Designing a minibinder against a TlpA disulfide reductase family protein

A tryptophan stands directly before the Cys-Pro-Ile-Cys motif of the target, a TlpA disulfide reductase family protein from Candidatus Accumulibacter. The binder is a helical protein of 66 residues. All structures and binding effects described here are computed, and none is measured in an experiment.

Target sequence: MLKTTRTAPPGSRRAWLQFAMATLVTPWVFSAHADLEIGQPVQALDIELIDGTLTTADQWRSKTVIYLFWATWCPICVGEMAAYQALRNRHKSQGLELLALALDQEVSEVRAFAADVGYDFPMAMRSDAVRGAFGDIRGTPTVFIVDRRGIVGFKHLGAIAPDDLGRIVETLLEPVVPPAGQMRPSSSV

Starting binder: SDDNFSYEELLQQLKDFYIKMVEDMRNGTADPKEIKRELSEIKRLAKKNGYSIPEVFAELFEWALQ

Co-folded model of the target and the binder:
């Protein structure tokens, strides 16, 4: 009979493994770009997906967007994706979108991965524009959730339990009624 | 052939690799080329044996959260 090794307590194993992933990024790679923090606005960006599809800033701005920073060499990132796919499926009609931003150096590695796994959420390479808007990423996975106002509502380094992620997304999808006359104007020209 | 793995055997290989990778990172001895090579091999074996790469890695993730 197959035996599963369950010698570590659940909380300690999770904390230990999540800590190890965070240490892949040294503190000294904190760049000249300021870190993006909760409560700050994020400029919506034009994004070229790994399949060559061109998307516009307006397409992203109209949604609550999960920006998931990952890499093909990050096994916990890969394992988390099923939960992100399920969450997108559940909430897409409520205006949730996912953009997975790969830190891999070569787009060919990300395209090969996408072909192997068959997820249907958008994927792109982390561009210089993304680096400018979000700051340097200190480790993977890293997630930002940006609400429909373009404000960072959640930021996390490390994996997130699916139930916790689901609750966070549901909170950020609830309507926030801004004061009249304070809606952010669309960019022109 | 030597590439025939049961799902449980492949998952155990992935768990063993993950534990080693974490230990090597803690010790400052992790080798990114080795990590990429091992992950590529596990993905190749999953595909060859007809297992879903997303399901195998999701099960690793769920195990790591326990």

Each step makes one mutation in the best design so far and is judged against that design.

Step 1. Q: What does p.Met21Arg do in the binder's first helix? A: It is predicted to impair binding. Binder Met21 lies against target Pro75 and the target's own Met21, whereas the arginine variant cannot be placed on the target with confidence. A charged group is probably costly between two nonpolar partners, so methionine stays.

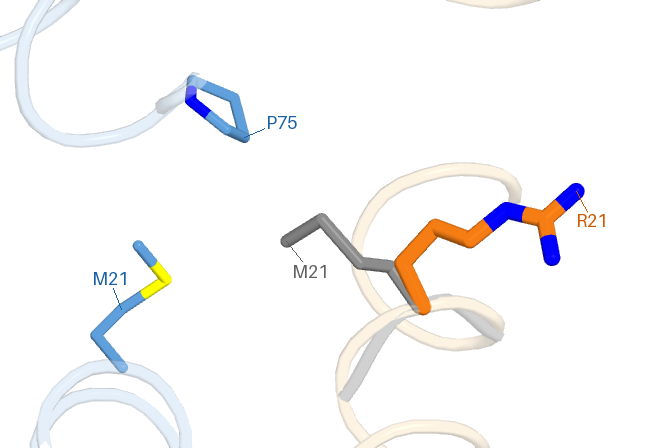
The p.Met21Arg variant is laid onto the earlier pose near target Met21 and Pro75, with the old side chain gray, the new one orange and target residues blue. Dashes in these pictures mark polar contacts in a single prediction; the description keeps to bonds found in a majority of the models.

Step 2. Q: How does p.Leu39Tyr fare in the second helix? A: The variant is a poorer predicted binder and is dropped. Binder Leu39 rests on target Trp73 and Pro75, and with tyrosine the binding pose becomes uncertain. The larger, rigid ring may not fit the space beside these two residues.

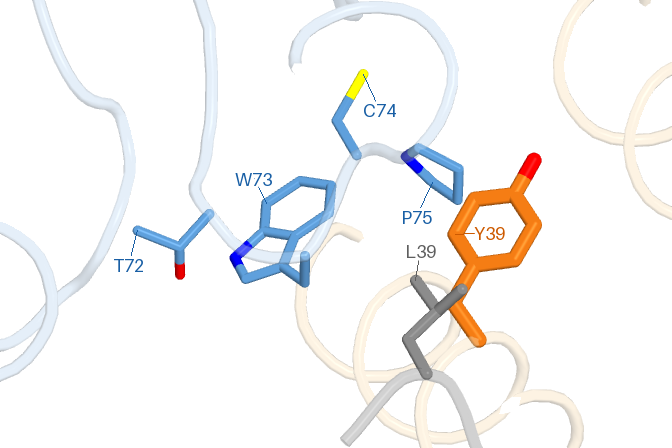
The p.Leu39Tyr mutation is shown with target Trp73, Cys74 and Pro75.

Step 3. Q: What follows from p.Pro54Glu in the third helix? A: This mutation is expected to hurt. Binder Pro54 touches target Val117 and Tyr119, while glutamate yields no reliable pose. One possible reason is that it brings a negative charge toward a stretch of the target that already carries Asp116. It is not kept.

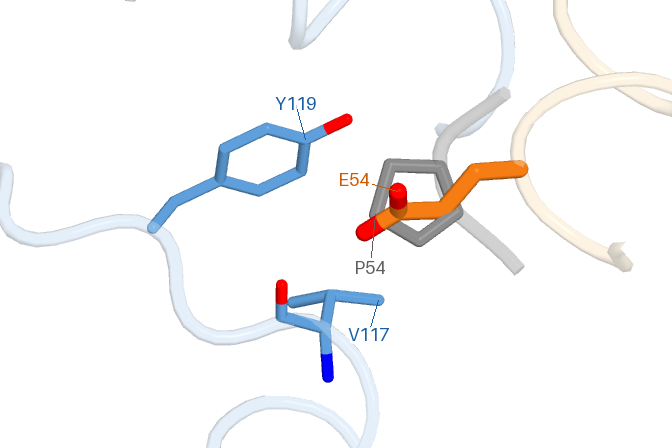
Target Val117 and Tyr119 appear beside p.Pro54Glu.

Step 4. Q: How does a neutral replacement, p.Met21Gln, perform? A: It is predicted to be deleterious, and methionine is retained. Glutamine is about as long as methionine, yet no dependable pose preserves the contacts with target Met21 and Pro75. Together with the arginine result, this suggests that the position needs a nonpolar side chain.

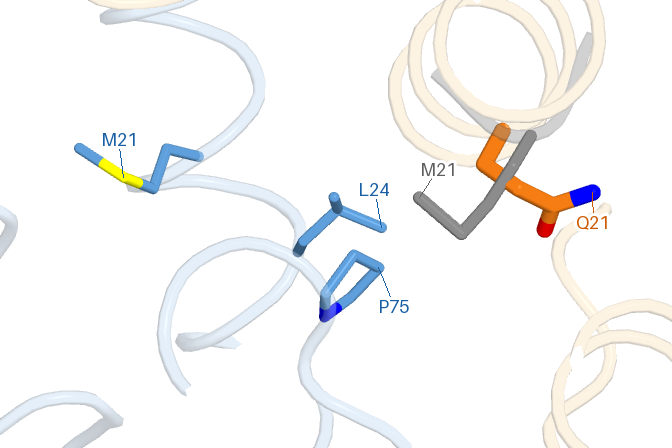
This view shows p.Met21Gln with target Met21, Leu24 and Pro75.

Step 5. Q: What is the effect of p.Ala58Thr in the third helix? A: The variant is inferior by the score and is set aside. Binder Ala58 only grazes target Gly79, but threonine leaves the arrangement of the complex in doubt. A helix can approach closely over a glycine, so there may be no room for a branched side chain, which is also less suited to helices.

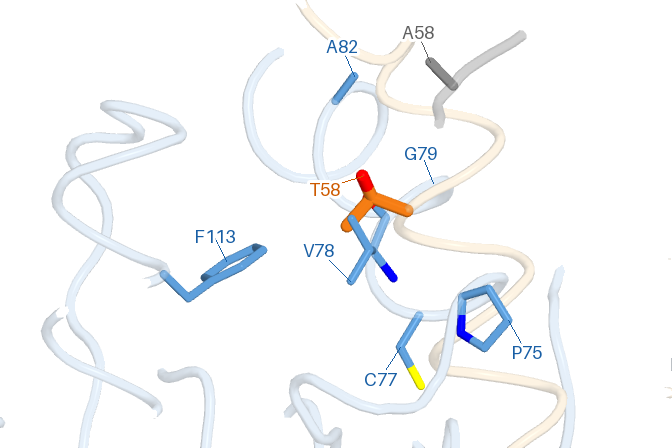
The p.Ala58Thr variant is laid onto the earlier pose near target Val78, Gly79 and Ala82.

Step 6. Q: And p.Ala58Pro, at the same position? A: Predicted binding is impaired, so alanine remains. The light contact with target Gly79 again gives way to an uncertain pose. Proline lacks the backbone NH that a helix uses for hydrogen bonding, and both results fit a need for a small residue that favors helices.

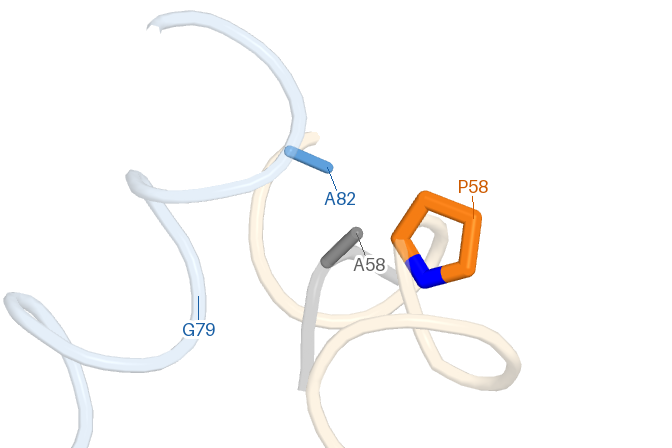
Target Gly79 and Ala82 are drawn next to p.Ala58Pro.

Step 7. Q: What does p.Met25Val do in the first helix? A: It gives a poorer predicted binder and is discarded. Binder Met25 reaches target Met21 and Leu24, whereas the valine variant has no trustworthy placement. Valine is also nonpolar, so its shorter reach or weaker helix preference may be responsible.

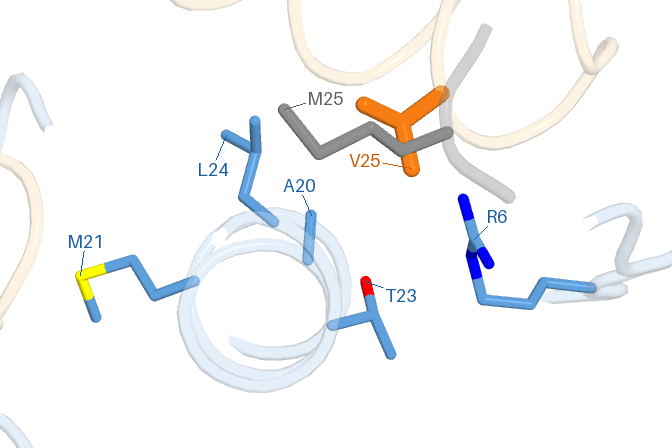
The p.Met25Val mutation is shown near target Ala20, Met21 and Leu24.

Step 8. Q: How does p.Lys36Arg fare in the second helix? A: The swap is expected to hurt, and the starting design remains the best so far. Binder Lys36 lies along the ring of target Trp73, but with arginine the pose is unreliable. Arginine keeps the charge and often stacks well on tryptophan, so the contacts do not explain this result.

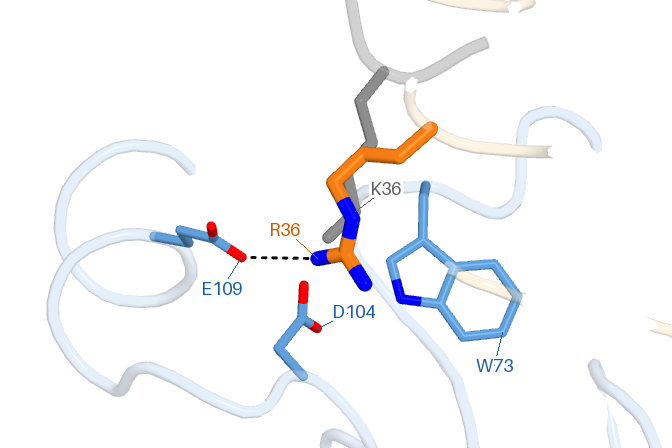
Target Trp73, Asp104 and Glu109 are shown with p.Lys36Arg.

Step 9. Q: What happens with p.Pro54Lys in the third helix? A: The variant is a far better predicted binder and becomes the best design so far. Binder Lys54 keeps proline's contacts with target Val117 and Tyr119 and adds a hydrogen bond to the Val117 backbone. Elsewhere, binder Ile19 meets target Trp16, and binder Pro32 and Ile35 meet target Leu24. Since glutamate fares poorly here, removing proline is not enough. The gain probably comes from a positive hydrogen-bond donor on a long stem that can still lie against the target.

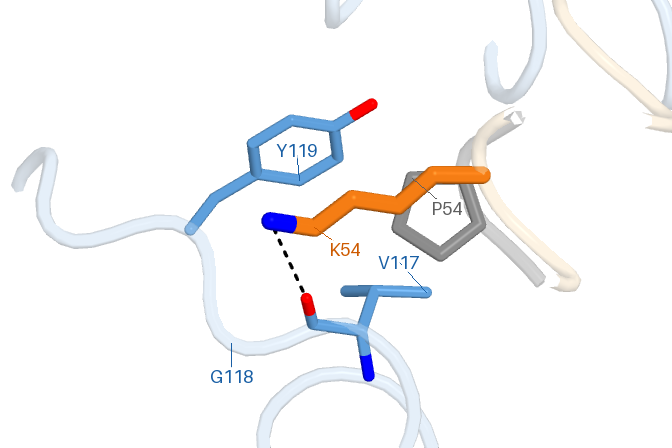
The p.Pro54Lys mutation is shown with target Val117, Gly118 and Tyr119.

Step 10. Q: What does p.Leu60Phe do, further along that helix? A: It is predicted to improve binding and is carried forward with Lys54. Binder residue 60 touches target Pro75 and Ile76 both before and after, so the flat ring may simply cover them more fully. Binder Lys43 also gains a hydrogen bond to the backbone of target Thr72, and binder Phe61 picks up target Ala159. The contacts with target Trp16 and Leu24 gained in the previous step disappear, suggesting that they are dispensable.

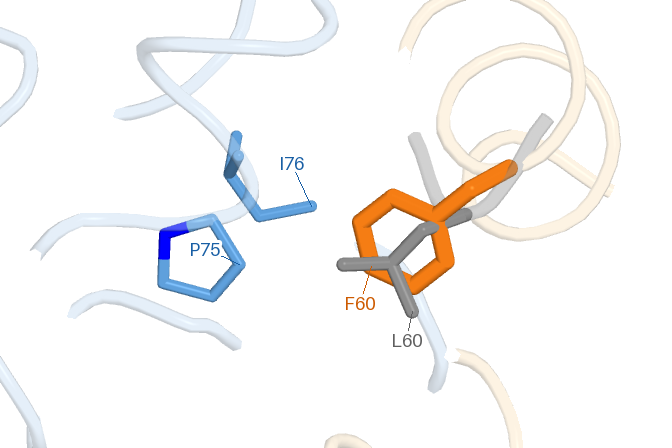
Target Pro75 and Ile76 are drawn beside p.Leu60Phe.

Step 11. Q: What about the neighboring mutation, p.Phe61Asn? A: It is predicted to be strongly deleterious and is not adopted. Binder Phe61 spans target Ile76, Gly79, Glu80, Ala159 and Pro162, linking two separate stretches of the chain. With asparagine, no convincing pose emerges. A small polar amide probably cannot fill this largely nonpolar patch.

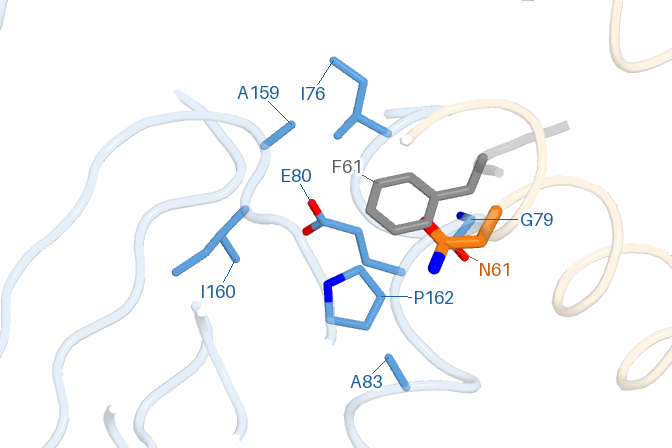
The p.Phe61Asn mutation is shown among target Ile76, Gly79, Glu80, Ala159 and Pro162.

Step 12. Q: How does p.Phe57Met perform in the same helix? A: The result is a much poorer predicted binder, so phenylalanine stays. Methionine still touches target Pro75 and Val78, but binder Lys43 loses its hydrogen bond to target Thr72, and binder Ile53 loses contact with target Asp116. The rigid ring may brace the surrounding interface in a way that a flexible chain cannot.

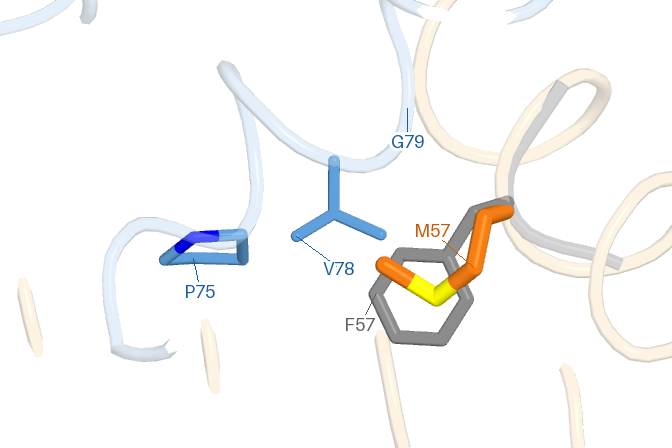
Target Pro75, Val78 and Gly79 appear with p.Phe57Met.

Step 13. Q: What is the effect of p.Glu23Trp in the first helix? A: It is expected to hurt and is dropped. Binder Glu23 has no consistent partner on the target, whereas tryptophan touches target Arg6, Ala8 and Pro9 and hydrogen-bonds to the Thr7 backbone. Binder Val22 also reaches target Pro9, but the bond from binder Lys43 to target Thr72 is lost. New contacts with a probably flexible N-terminal tail seem not to make up for a disturbance at the main site.

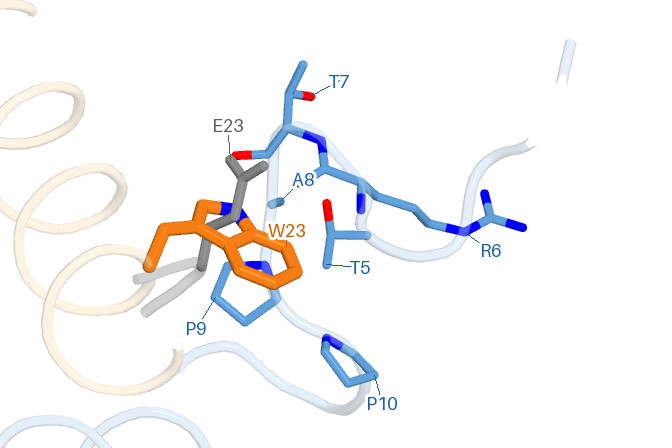
The p.Glu23Trp mutation is shown with target Arg6, Thr7, Ala8 and Pro9.

Step 14. Q: What follows from p.Lys43Tyr in the second helix? A: This mutation is predicted to be beneficial and joins the best design so far. Binder Tyr43 keeps the hydrogen bond to the backbone of target Thr72 and adds contact with target Phe113. Binder Lys54 gains target Gly118 and binder Leu65 gains target Ala161, while binder Ile53 leaves target Asp116. Tyrosine probably suits this spot because its hydroxyl can serve the backbone while its ring meets an aromatic neighbor.

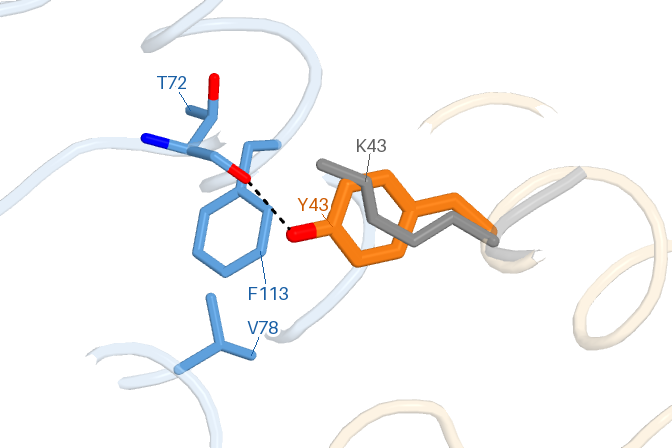
Target Thr72, Val78 and Phe113 are shown with p.Lys43Tyr.

Step 15. Q: How does p.Leu39Ile fare in that helix? A: It is predicted to be neutral, and leucine is kept. Isoleucine makes the same contacts with target Trp73 and Pro75, and binder Ile53 regains target Asp116. Alongside the tyrosine result in the starting design, this suggests that size and nonpolar character matter more here than branching.

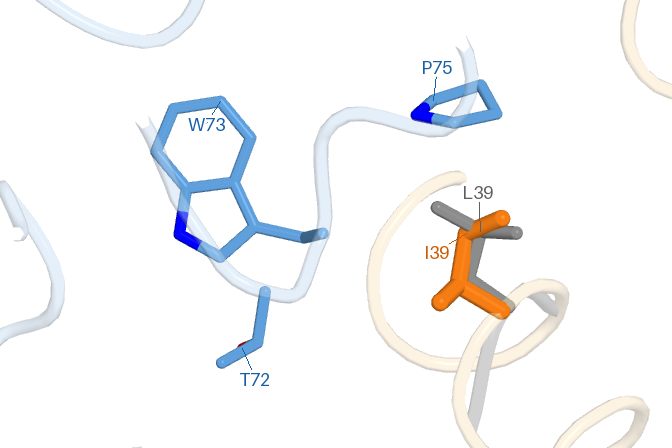
For p.Leu39Ile, the old binder is laid onto the new pose near target Thr72, Trp73 and Pro75.

The best design overall comes from step 14 and carries p.Lys43Tyr+p.Pro54Lys+p.Leu60Phe. It is a far better predicted binder than the starting design, and its interface is modelled with confidence.

Final binder: SDDNFSYEELLQQLKDFYIKMVEDMRNGTADPKEIKRELSEIYRLAKKNGYSIKEVFAEFFEWALQ

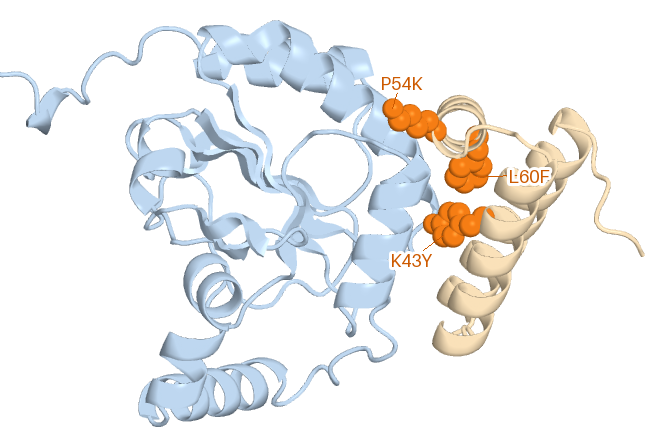
The whole final complex shows the target in pale blue and the binder in pale orange, with side chains that differ from the start as orange spheres.

The predictions favor a nonpolar surface wrapped around target Trp73, Pro75 and Ile76. Binder Phe17, Tyr18, Met21, Leu39, Phe57 and Phe60 supply it, with aromatic rings preferred at 57 and 60, methionine at 21 and a medium aliphatic side chain at 39. Binder Phe61 needs a large nonpolar side chain to extend this surface toward target Ala159 and Pro162, beside binder Leu65.

Around that core, the predictions favor tyrosine at binder position 43, which meets both the backbone of target Thr72 and Phe113, and lysine at 54, against target Val117 to Tyr119. Binder Lys36 and Lys47 form modelled salt bridges with target Glu109 and Asp116, respectively. The binder changes to avoid are polar residues at 21 or 61, a negative charge at 54, a bulky ring at 39, methionine at 57, threonine or proline at 58, valine at 25, arginine at 36, and a tryptophan at 23 that reaches for the target's tail.